# Mutating a nanobody against a Streptomyces BIG2 domain-containing protein

The target is a BIG2 domain-containing protein from Streptomyces.

Target sequence: MHDLCVRSGTTVNVVLEPRVKSPWPQPRSSNPMLALVTSSATDSRGVTRVTVRAARTGTVTVTWGSQSAPLFTLRLSVAAYPVQ

Starting nanobody: EVQLVESGGGLVKPGGSLRLSCAASGRTLSSDSMAWFRQAPGKEREFVSAIFYSGGTYYADSVKGRFTISRDNAKNSLYLQMNSLRAEDTAVYYCAAHPGPVVILDESFYDYWGQGTLVTVSS

A model of the two together, with the target as the first chain:
């Protein structure tokens, strides 16, 4: 699990290298009211770019894969003012 | 202790070329995703280019086709070849690293940073 701290109103861009056996699954937000996956697109090279809108303050996870066996998890800490 | 040290910046005329280097110590880069960021005067630091653990590359639209990122694992170093330079490429360039196979364009993702090297593109 990777932690990222961002200000509300920020769009987070996640770029994922191609997977050998299968494409990256669609990511899911644990609370779309706090952070919403706004796009997920894979280019001809197999590189996937996901955008997440961090809309409201709070902590939310964005998960690729099943809940019991996730491939990657991003934990977003969304704050109303500049982080760090 | 991990250190990243950039070099190769300087003054160059528009249309010119420079090659930036980032030497790492205290950590083997071969399992890291690495990136170049830049910060122009009065602007926020912005993503330039990244290289995945597997050697795949990703570029910001503004530099695509002009810049080439590469890595030499034997030398534990990251490079940025910059061609067809423009005045808007003037900035302090930083290399950054994060363990793992994912690249995020947001600068707060990266655990390790260099001190930067200045590139000035001017007549």
């Amino acid at each position: 699990m990777h932690d990222l701290c961002v200000r509300s109103g920020t769009t987070v861009n996640v770029v994922l290298e191609p997977r050998v056996k299968s494409p990256w699954p669609q990511p899911r937000s644990s609370n779309p009211m706090l952070a919403l996956v706004t796009s997920s697109a894979t280019d001809s090279r197999g590189v996937t770019r996901v955008t997440v809108r961090a809309a409201r303050t709070g902590t939310v996870t964005v998960t690729w894969g099943s809940q019991s066996a996730p491939l990657f998890t991003l934990r977003l800490s969304v704050a109303a003012y500049p982080v760090q | 202790e991990v250190q990243l040290v950039e070099s190769g910046g300087g003054l160059v005329k528009p249309g010119g070329s420079l090659r930036l280097s980032c030497a790492a110590s205290g950590r083997t880069l071969s399992s890291d995703s690495m990136a170049w960021f830049r910060q122009a005067p009065g602007k926020e630091r912005e993503f330039v280019s990244a290289i995945f653990y597997s050697g795949g590359t990703y570029y910001a639209d503004s530099v695509k086709g002009r810049f080439t990122i590469s890595r030499d694992n034997a030398k534990n170093s990251l490079y940025l070849q910059m061609n067809s330079l423009r005045a808007e490429d003037t900035a302090v360039y930083y290399c950054a690293a994060h363990p793992g196979p994912v690249v995020i364009l947001d600068e707060s993702f990266y655990d390790y940073w260099g001190q930067g090297t200045l590139v000035t593109v001017s007549s």

Every structure and outcome here is a prediction from a structural model, plausible but not confirmed by measurement.

## 1. Y58L

With the starting nanobody as our template, what happens if its Tyr58, in CDR2, becomes leucine?

Prediction: The mutant ranks lower, and the template stays. Tyr58 rests against the target's Val15 and hydrogen-bonds to its Arg49. A leucine side chain cannot make that bond, but the mutant has no reliable placement on the target, so the cause is uncertain.

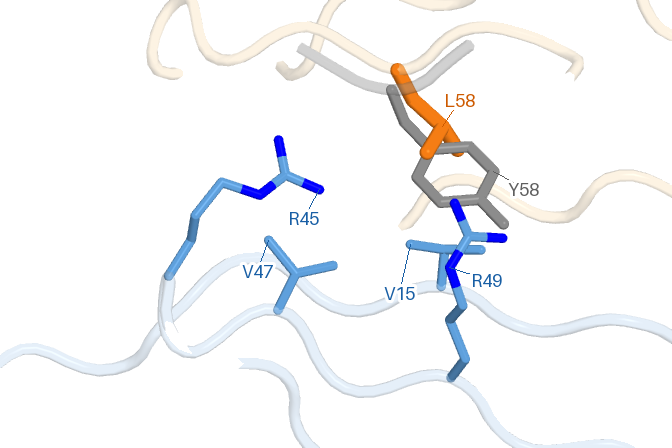
Y58L, with the old side chain in gray, the new in orange, and target Val15, Arg45, Val47 and Arg49 in blue. In every panel, a dashed line is a polar contact in that particular model; the description keeps to bonds found in a majority of the models.

## 2. V103I + I104V

Does it matter if two CDR3 neighbours exchange valine and isoleucine?

Prediction: This pair ranks higher and becomes the template. Binder position 103 keeps its main-chain hydrogen bond to target Val15, and the larger isoleucine now also packs against that residue. At 104, the smaller valine still touches target Val14 but gives up Leu74. The mutations arrive together, so neither can take the credit alone.

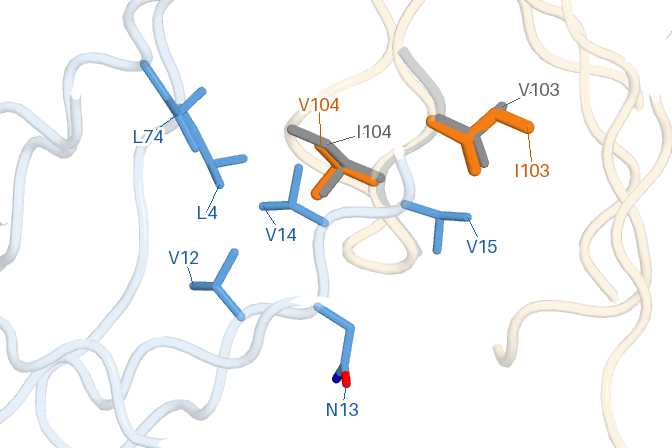
V103I + I104V beside target Leu4, Val12, Asn13, Val14, Val15 and Leu74.

## 3. L105D

What if the hydrophobic Leu105 of CDR3 gives way to a charged aspartate?

Prediction: L105D ranks far higher and is carried forward. Leucine lies against target Asn13 and pairs with it backbone to backbone. Aspartate keeps this arrangement and adds hydrogen bonds from its side chain to the backbone and side chain of Asn13. A carboxylate probably suits this polar spot because it accepts hydrogen bonds from amide groups, which a hydrocarbon cannot do.

Elsewhere, the binder's framework Glu44 gains a salt bridge to target Arg7, its Pro101 a main-chain bond to target Glu17, and its Val104 contact with target Leu4. These may contribute too.

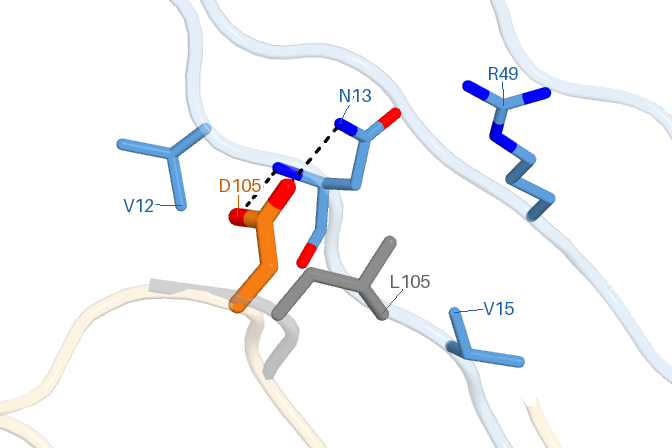
L105D with target Val12, Asn13, Val15 and Arg49.

## 4. Y58S + F109H

How does the nanobody fare with serine at 58 and histidine at CDR3 position 109?

Prediction: It ranks lower, so neither mutation is kept. Ser58 only grazes target Val15 and Arg49, although binder Thr57 gains a backbone hydrogen bond to Arg49. Phe109 sits against target Phe72 and Leu74, whereas His109 touches target His2 and Leu4 and hydrogen-bonds to His2. The new polar contacts may not repay the lost packing, but we cannot separate the two mutations.

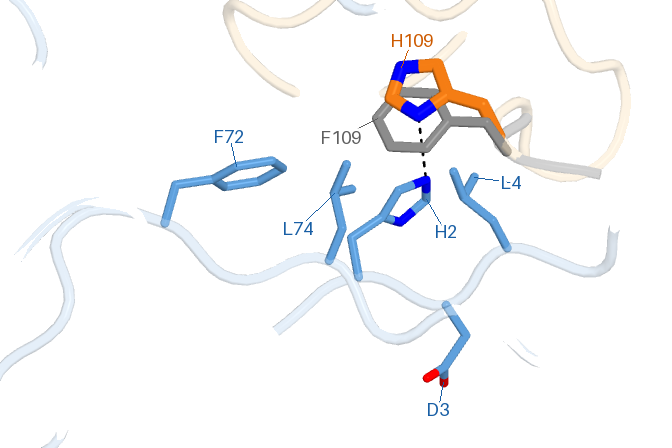
F109H among target His2, Asp3, Leu4, Phe72 and Leu74.

## 5. I103W

What does tryptophan do in place of the binder's Ile103?

Prediction: The mutant ranks far lower, and isoleucine stays. Both residues pair with the backbone of target Val15 and pack against it, so the contacts do not explain the drop. The bulky indole may be harder to accommodate than valine or isoleucine, whose branched side chains suit an extended strand.

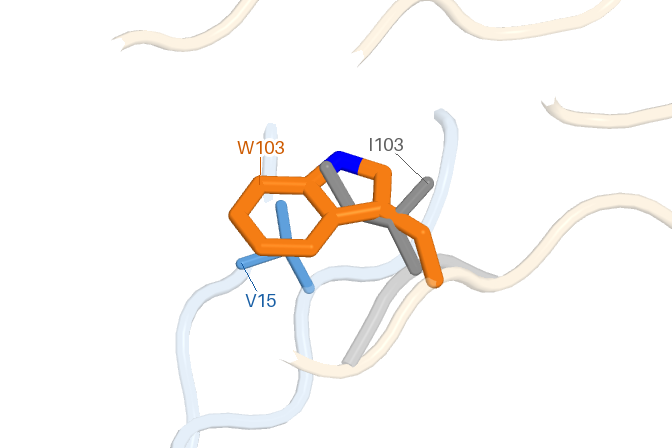
I103W next to target Val15.

## 6. F109Y

Suppose the binder's Phe109 gains a hydroxyl and becomes tyrosine: which way does the design move?

Prediction: It ranks higher, and Tyr109 joins the template. The ring's contacts shift from target Phe72 and Leu74 to Leu4 and Leu74, while binder His98 stops packing against target His2. Tyrosine preserves an aromatic face for this hydrophobic patch. No new hydrogen bond appears, however, and the source of its advantage is unclear.

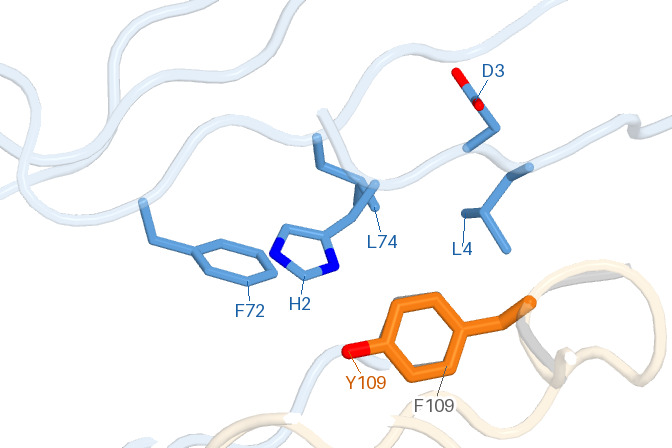
F109Y with target His2, Asp3, Leu4, Phe72 and Leu74.

## 7. S33T

What comes of changing Ser33 to threonine in the binder's CDR1?

Prediction: S33T ranks higher, giving us a new template. Neither residue makes lasting contact with the target, and the only contact change is that binder Phe52 leaves target Val47. That does not account for the gain. An indirect effect on the shape of the loops is possible.

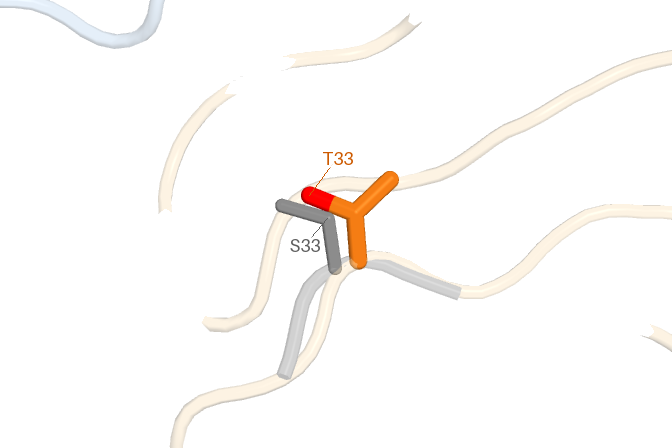
S33T, with no target residue near enough to be drawn.

## 8. D105G

What happens when glycine removes the side chain at binder position 105?

Prediction: The design ranks far lower, and Asp105 is retained. Glycine still pairs with the main chain of target Asn13, but the side-chain hydrogen bonds and packing vanish. Binder Ser54 also loses its backbone bond to target Glu17. Main-chain pairing alone seems insufficient here, and glycine's flexibility may add to the cost.

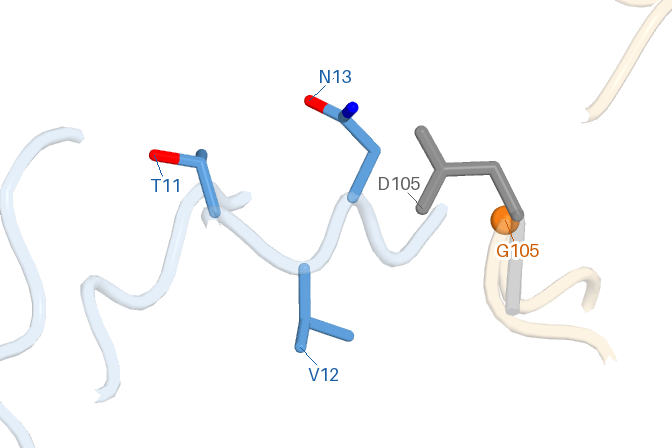
D105G beside target Thr11, Val12 and Asn13.

## 9. Y58K + Y109L

How do lysine at 58 and leucine at 109 compare with the binder's tyrosines?

Prediction: Together they rank far lower and are dropped. In the current template, Tyr58 lies against target Val15 and Arg49, and Tyr109 against target His2, Leu4, Phe72 and Leu74. Lys58 hardly reaches Val15, while Leu109 keeps only His2 and Leu4.

The binder also loses the His98 hydrogen bond to target His2, the Pro101 packing against target Glu17, and the Asp105 main-chain bond to target Asn13. Either mutation, or both, could cause this wider loosening.

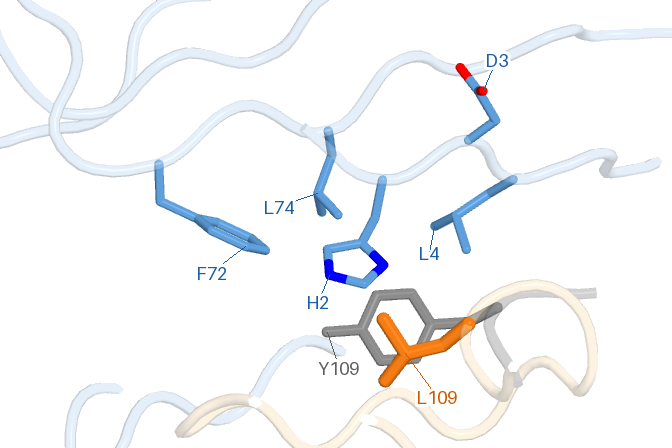
Y109L among target His2, Asp3, Leu4, Phe72 and Leu74.

## 10. Y58P

What would you expect from proline at binder position 58?

Prediction: The mutant ranks about level with the template, which keeps Tyr58. Proline still touches target Val15, and a hydrogen bond from its backbone to target Arg49 replaces tyrosine's packing there. Staying engaged with both residues may be enough, even without an aromatic ring.

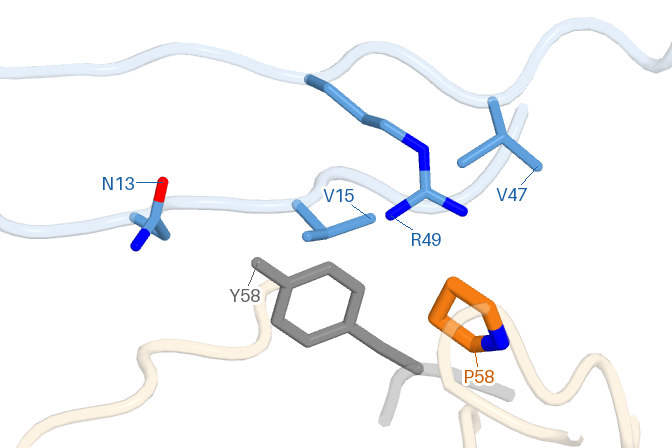
Y58P with target Asn13, Val15, Val47 and Arg49.

## 11. P101D

How does aspartate fare in place of Pro101 in CDR3?

Prediction: P101D ranks lower and is set aside. Proline rests against target Glu17 and shares a main-chain hydrogen bond with it. Aspartate loses these contacts and brings its negative charge close to the glutamate's, so repulsion is a likely cause. Binder Ser54 also loses its backbone bond to Glu17, though binder His98 gains packing against target His2.

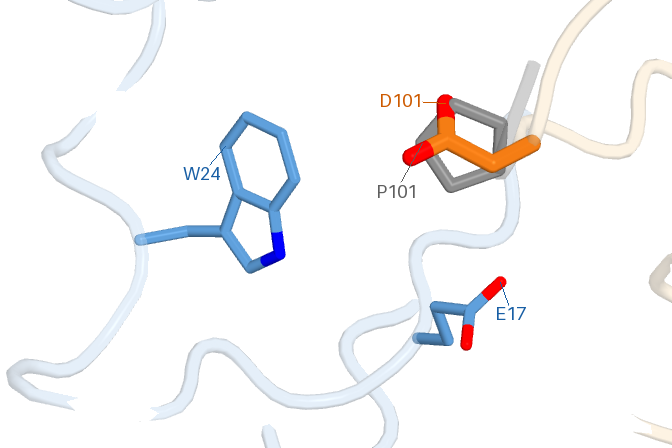
P101D near target Glu17 and Trp24.

## 12. Y58H

And if the binder's Tyr58 becomes histidine?

Prediction: The ranking is essentially unchanged, as is the template. His58 packs against target Val15 and hydrogen-bonds to target Arg49, while binder His98 picks up packing with target His2. Like proline, histidine engages both of tyrosine's partners, which may explain why such different residues perform alike.

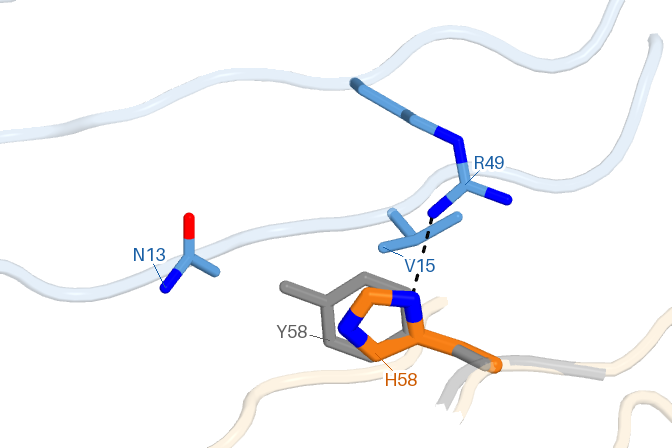
Y58H beside target Asn13, Val15 and Arg49.

## 13. Y109R

What follows when arginine replaces the binder's Tyr109?

Prediction: This mutant ranks far lower, so tyrosine stays. Arginine touches target His2 and Leu4 and hydrogen-bonds to His2, but loses Phe72 and Leu74. Binder His98 no longer bonds to target His2, and the backbone bonds from binder Ser54 and Pro101 to target Glu17 disappear. A flexible, charged side chain probably covers this hydrophobic patch poorly. Histidine and leucine also missed Phe72 and Leu74 in the double mutants.

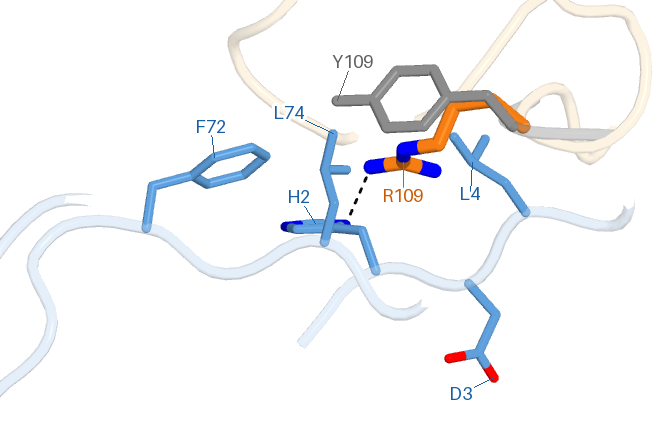
Y109R with target His2, Asp3, Leu4, Phe72 and Leu74.

## 14. F52Y

What does an added hydroxyl do on Phe52, in the binder's CDR2?

Prediction: F52Y ranks far lower and is not kept. Both rings lie against target Val15, Leu16 and Glu17, and tyrosine adds hydrogen bonds to the backbone of that stretch. Binder His98 also gains packing with target His2. Yet binder Ser54 and Pro101 lose their backbone bonds to Glu17. The hydroxyl may compete with this existing network, so a new hydrogen bond has to be weighed against whatever it displaces.

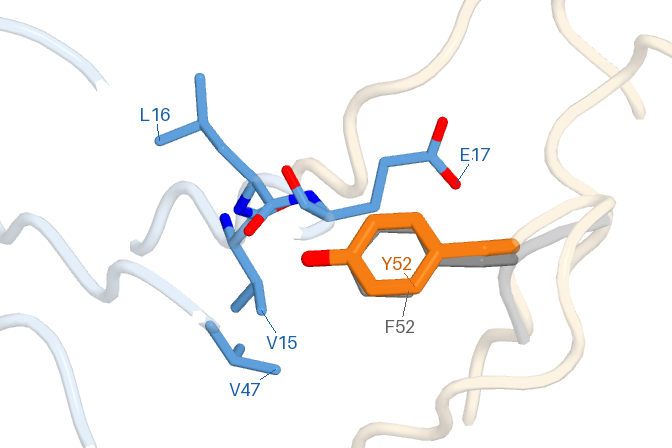
F52Y alongside target Val15, Leu16, Glu17 and Val47.

## 15. D105S

How does serine, small and polar, compare with the binder's Asp105?

Prediction: Serine ranks far lower, leaving the template as it is. It keeps the main-chain pairing and packing with target Asn13, and its hydroxyl bonds to that residue's backbone. Missing are the bond to the Asn13 side chain and the backbone bond from binder Ser54 to target Glu17. Serine may be too short to engage Asn13 as fully as the forked carboxylate does.

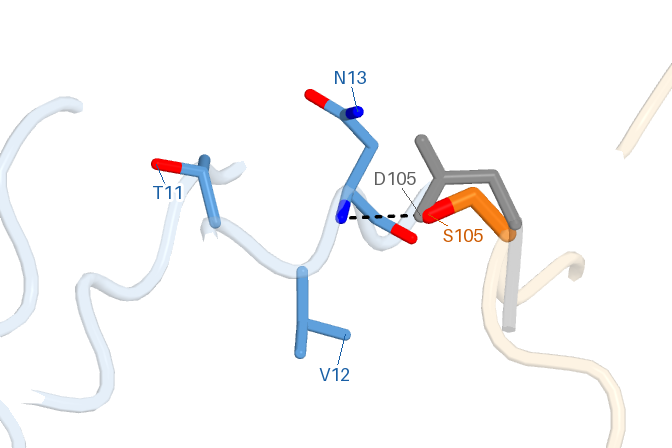
D105S with target Thr11, Val12 and Asn13.

## 16. V104H

What if histidine takes the place of Val104 in CDR3?

Prediction: The result ranks far lower, and valine remains. Val104 nestles against target Leu4 and Val14, both hydrophobic. A larger, polar ring plausibly fits badly there, but the mutant's position on the target is too uncertain for its contacts to be read.

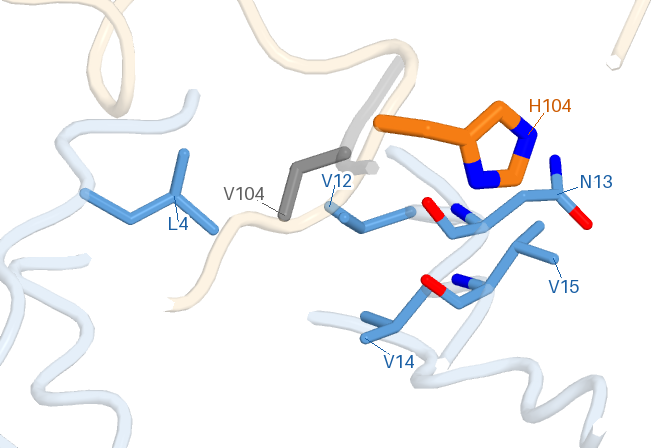
V104H laid onto the template's pose, with target Leu4, Val12, Asn13, Val14 and Val15.

## 17. D105H

Where does the design land with histidine at binder position 105?

Prediction: It ranks far lower than the template, so aspartate stays. Histidine retains main-chain pairing and packing with target Asn13, but its side chain makes no hydrogen bond there. Target Glu17 also loses its backbone bond from binder Ser54 and its packing with binder Pro101. Leucine, glycine, serine and histidine all lack aspartate's bond to the Asn13 side chain, suggesting that this bond matters.

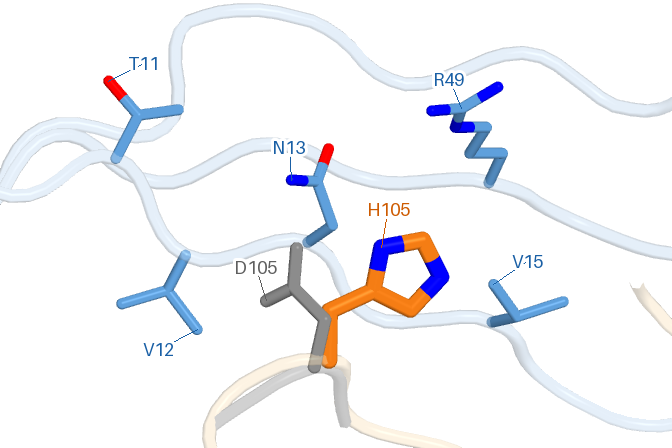
D105H beside target Thr11, Val12, Asn13, Val15 and Arg49.

## 18. V102L

What is the effect of lengthening the binder's Val102 to leucine?

Prediction: V102L ranks far lower and is discarded. Leucine keeps valine's contacts with target Leu16 and Phe72 and adds Val14, while binder Asp106 comes to touch target Val12. However, binder Ser54 and Pro101 lose their backbone bonds to target Glu17, and Pro101 loses its packing there. The longer side chain may shift the loop, gaining local contact at its neighbours' expense.

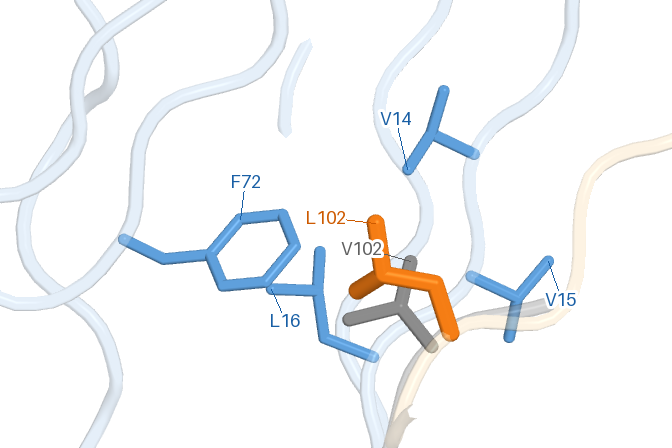
V102L with target Val14, Val15, Leu16 and Phe72.

## The resulting design

The best design overall is the template established by mutant 7, carrying S33T + V103I + I104V + L105D + F109Y. It ranks far higher than the starting nanobody, and its interface is predicted with confidence.

Final sequence: EVQLVESGGGLVKPGGSLRLSCAASGRTLSSDTMAWFRQAPGKEREFVSAIFYSGGTYYADSVKGRFTISRDNAKNSLYLQMNSLRAEDTAVYYCAAHPGPVIVDDESYYDYWGQGTLVTVSS

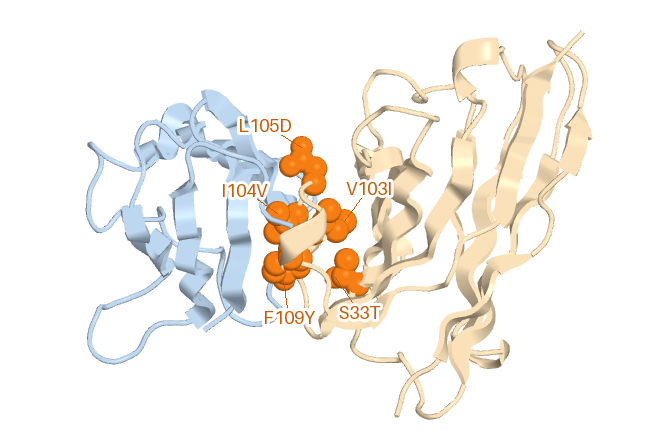
The whole final complex, with the target in pale blue, the binder in pale orange, and side chains that differ from the start as orange spheres.

## What does this target want from a binder?

The predictions favor a CDR3 that runs alongside the target from Asn13 to Glu17, with binder residues 101, 103 and 105 pairing backbone to backbone with target Glu17, Val15 and Asn13. Aspartate at 105 gives the clearest gain, probably by engaging the Asn13 side chain as well. Proline suits 101, and compact, branched hydrophobic residues suit the positions between: Val102 against target Leu16 and Phe72, Ile103 beside target Val15, and Val104 against target Leu4 and Val14.

Around this core, they favor tyrosine at binder position 109, covering target His2, Leu4, Phe72 and Leu74, and phenylalanine at 52, over target Val15 to Glu17. Binder position 58 accepts tyrosine, histidine or proline, each reaching target Val15 and Arg49. Threonine is preferred to serine at 33 despite having no steady contact. The binder's Glu44, Ser54, His98 and Ser108 add polar contacts to target Arg7, Glu17, His2 and Cys5, respectively, though no mutant tests them directly.

In the binder, the predictions argue against extra bulk at 102 to 104, a negative charge at 101, leucine at 58, arginine at 109, a hydroxyl on Phe52, and giving up Asp105. Many lower-ranking mutants lose backbone bonds to target Glu17, some while gaining contacts elsewhere, so the favored side chains are those that fit their own site and leave that network intact.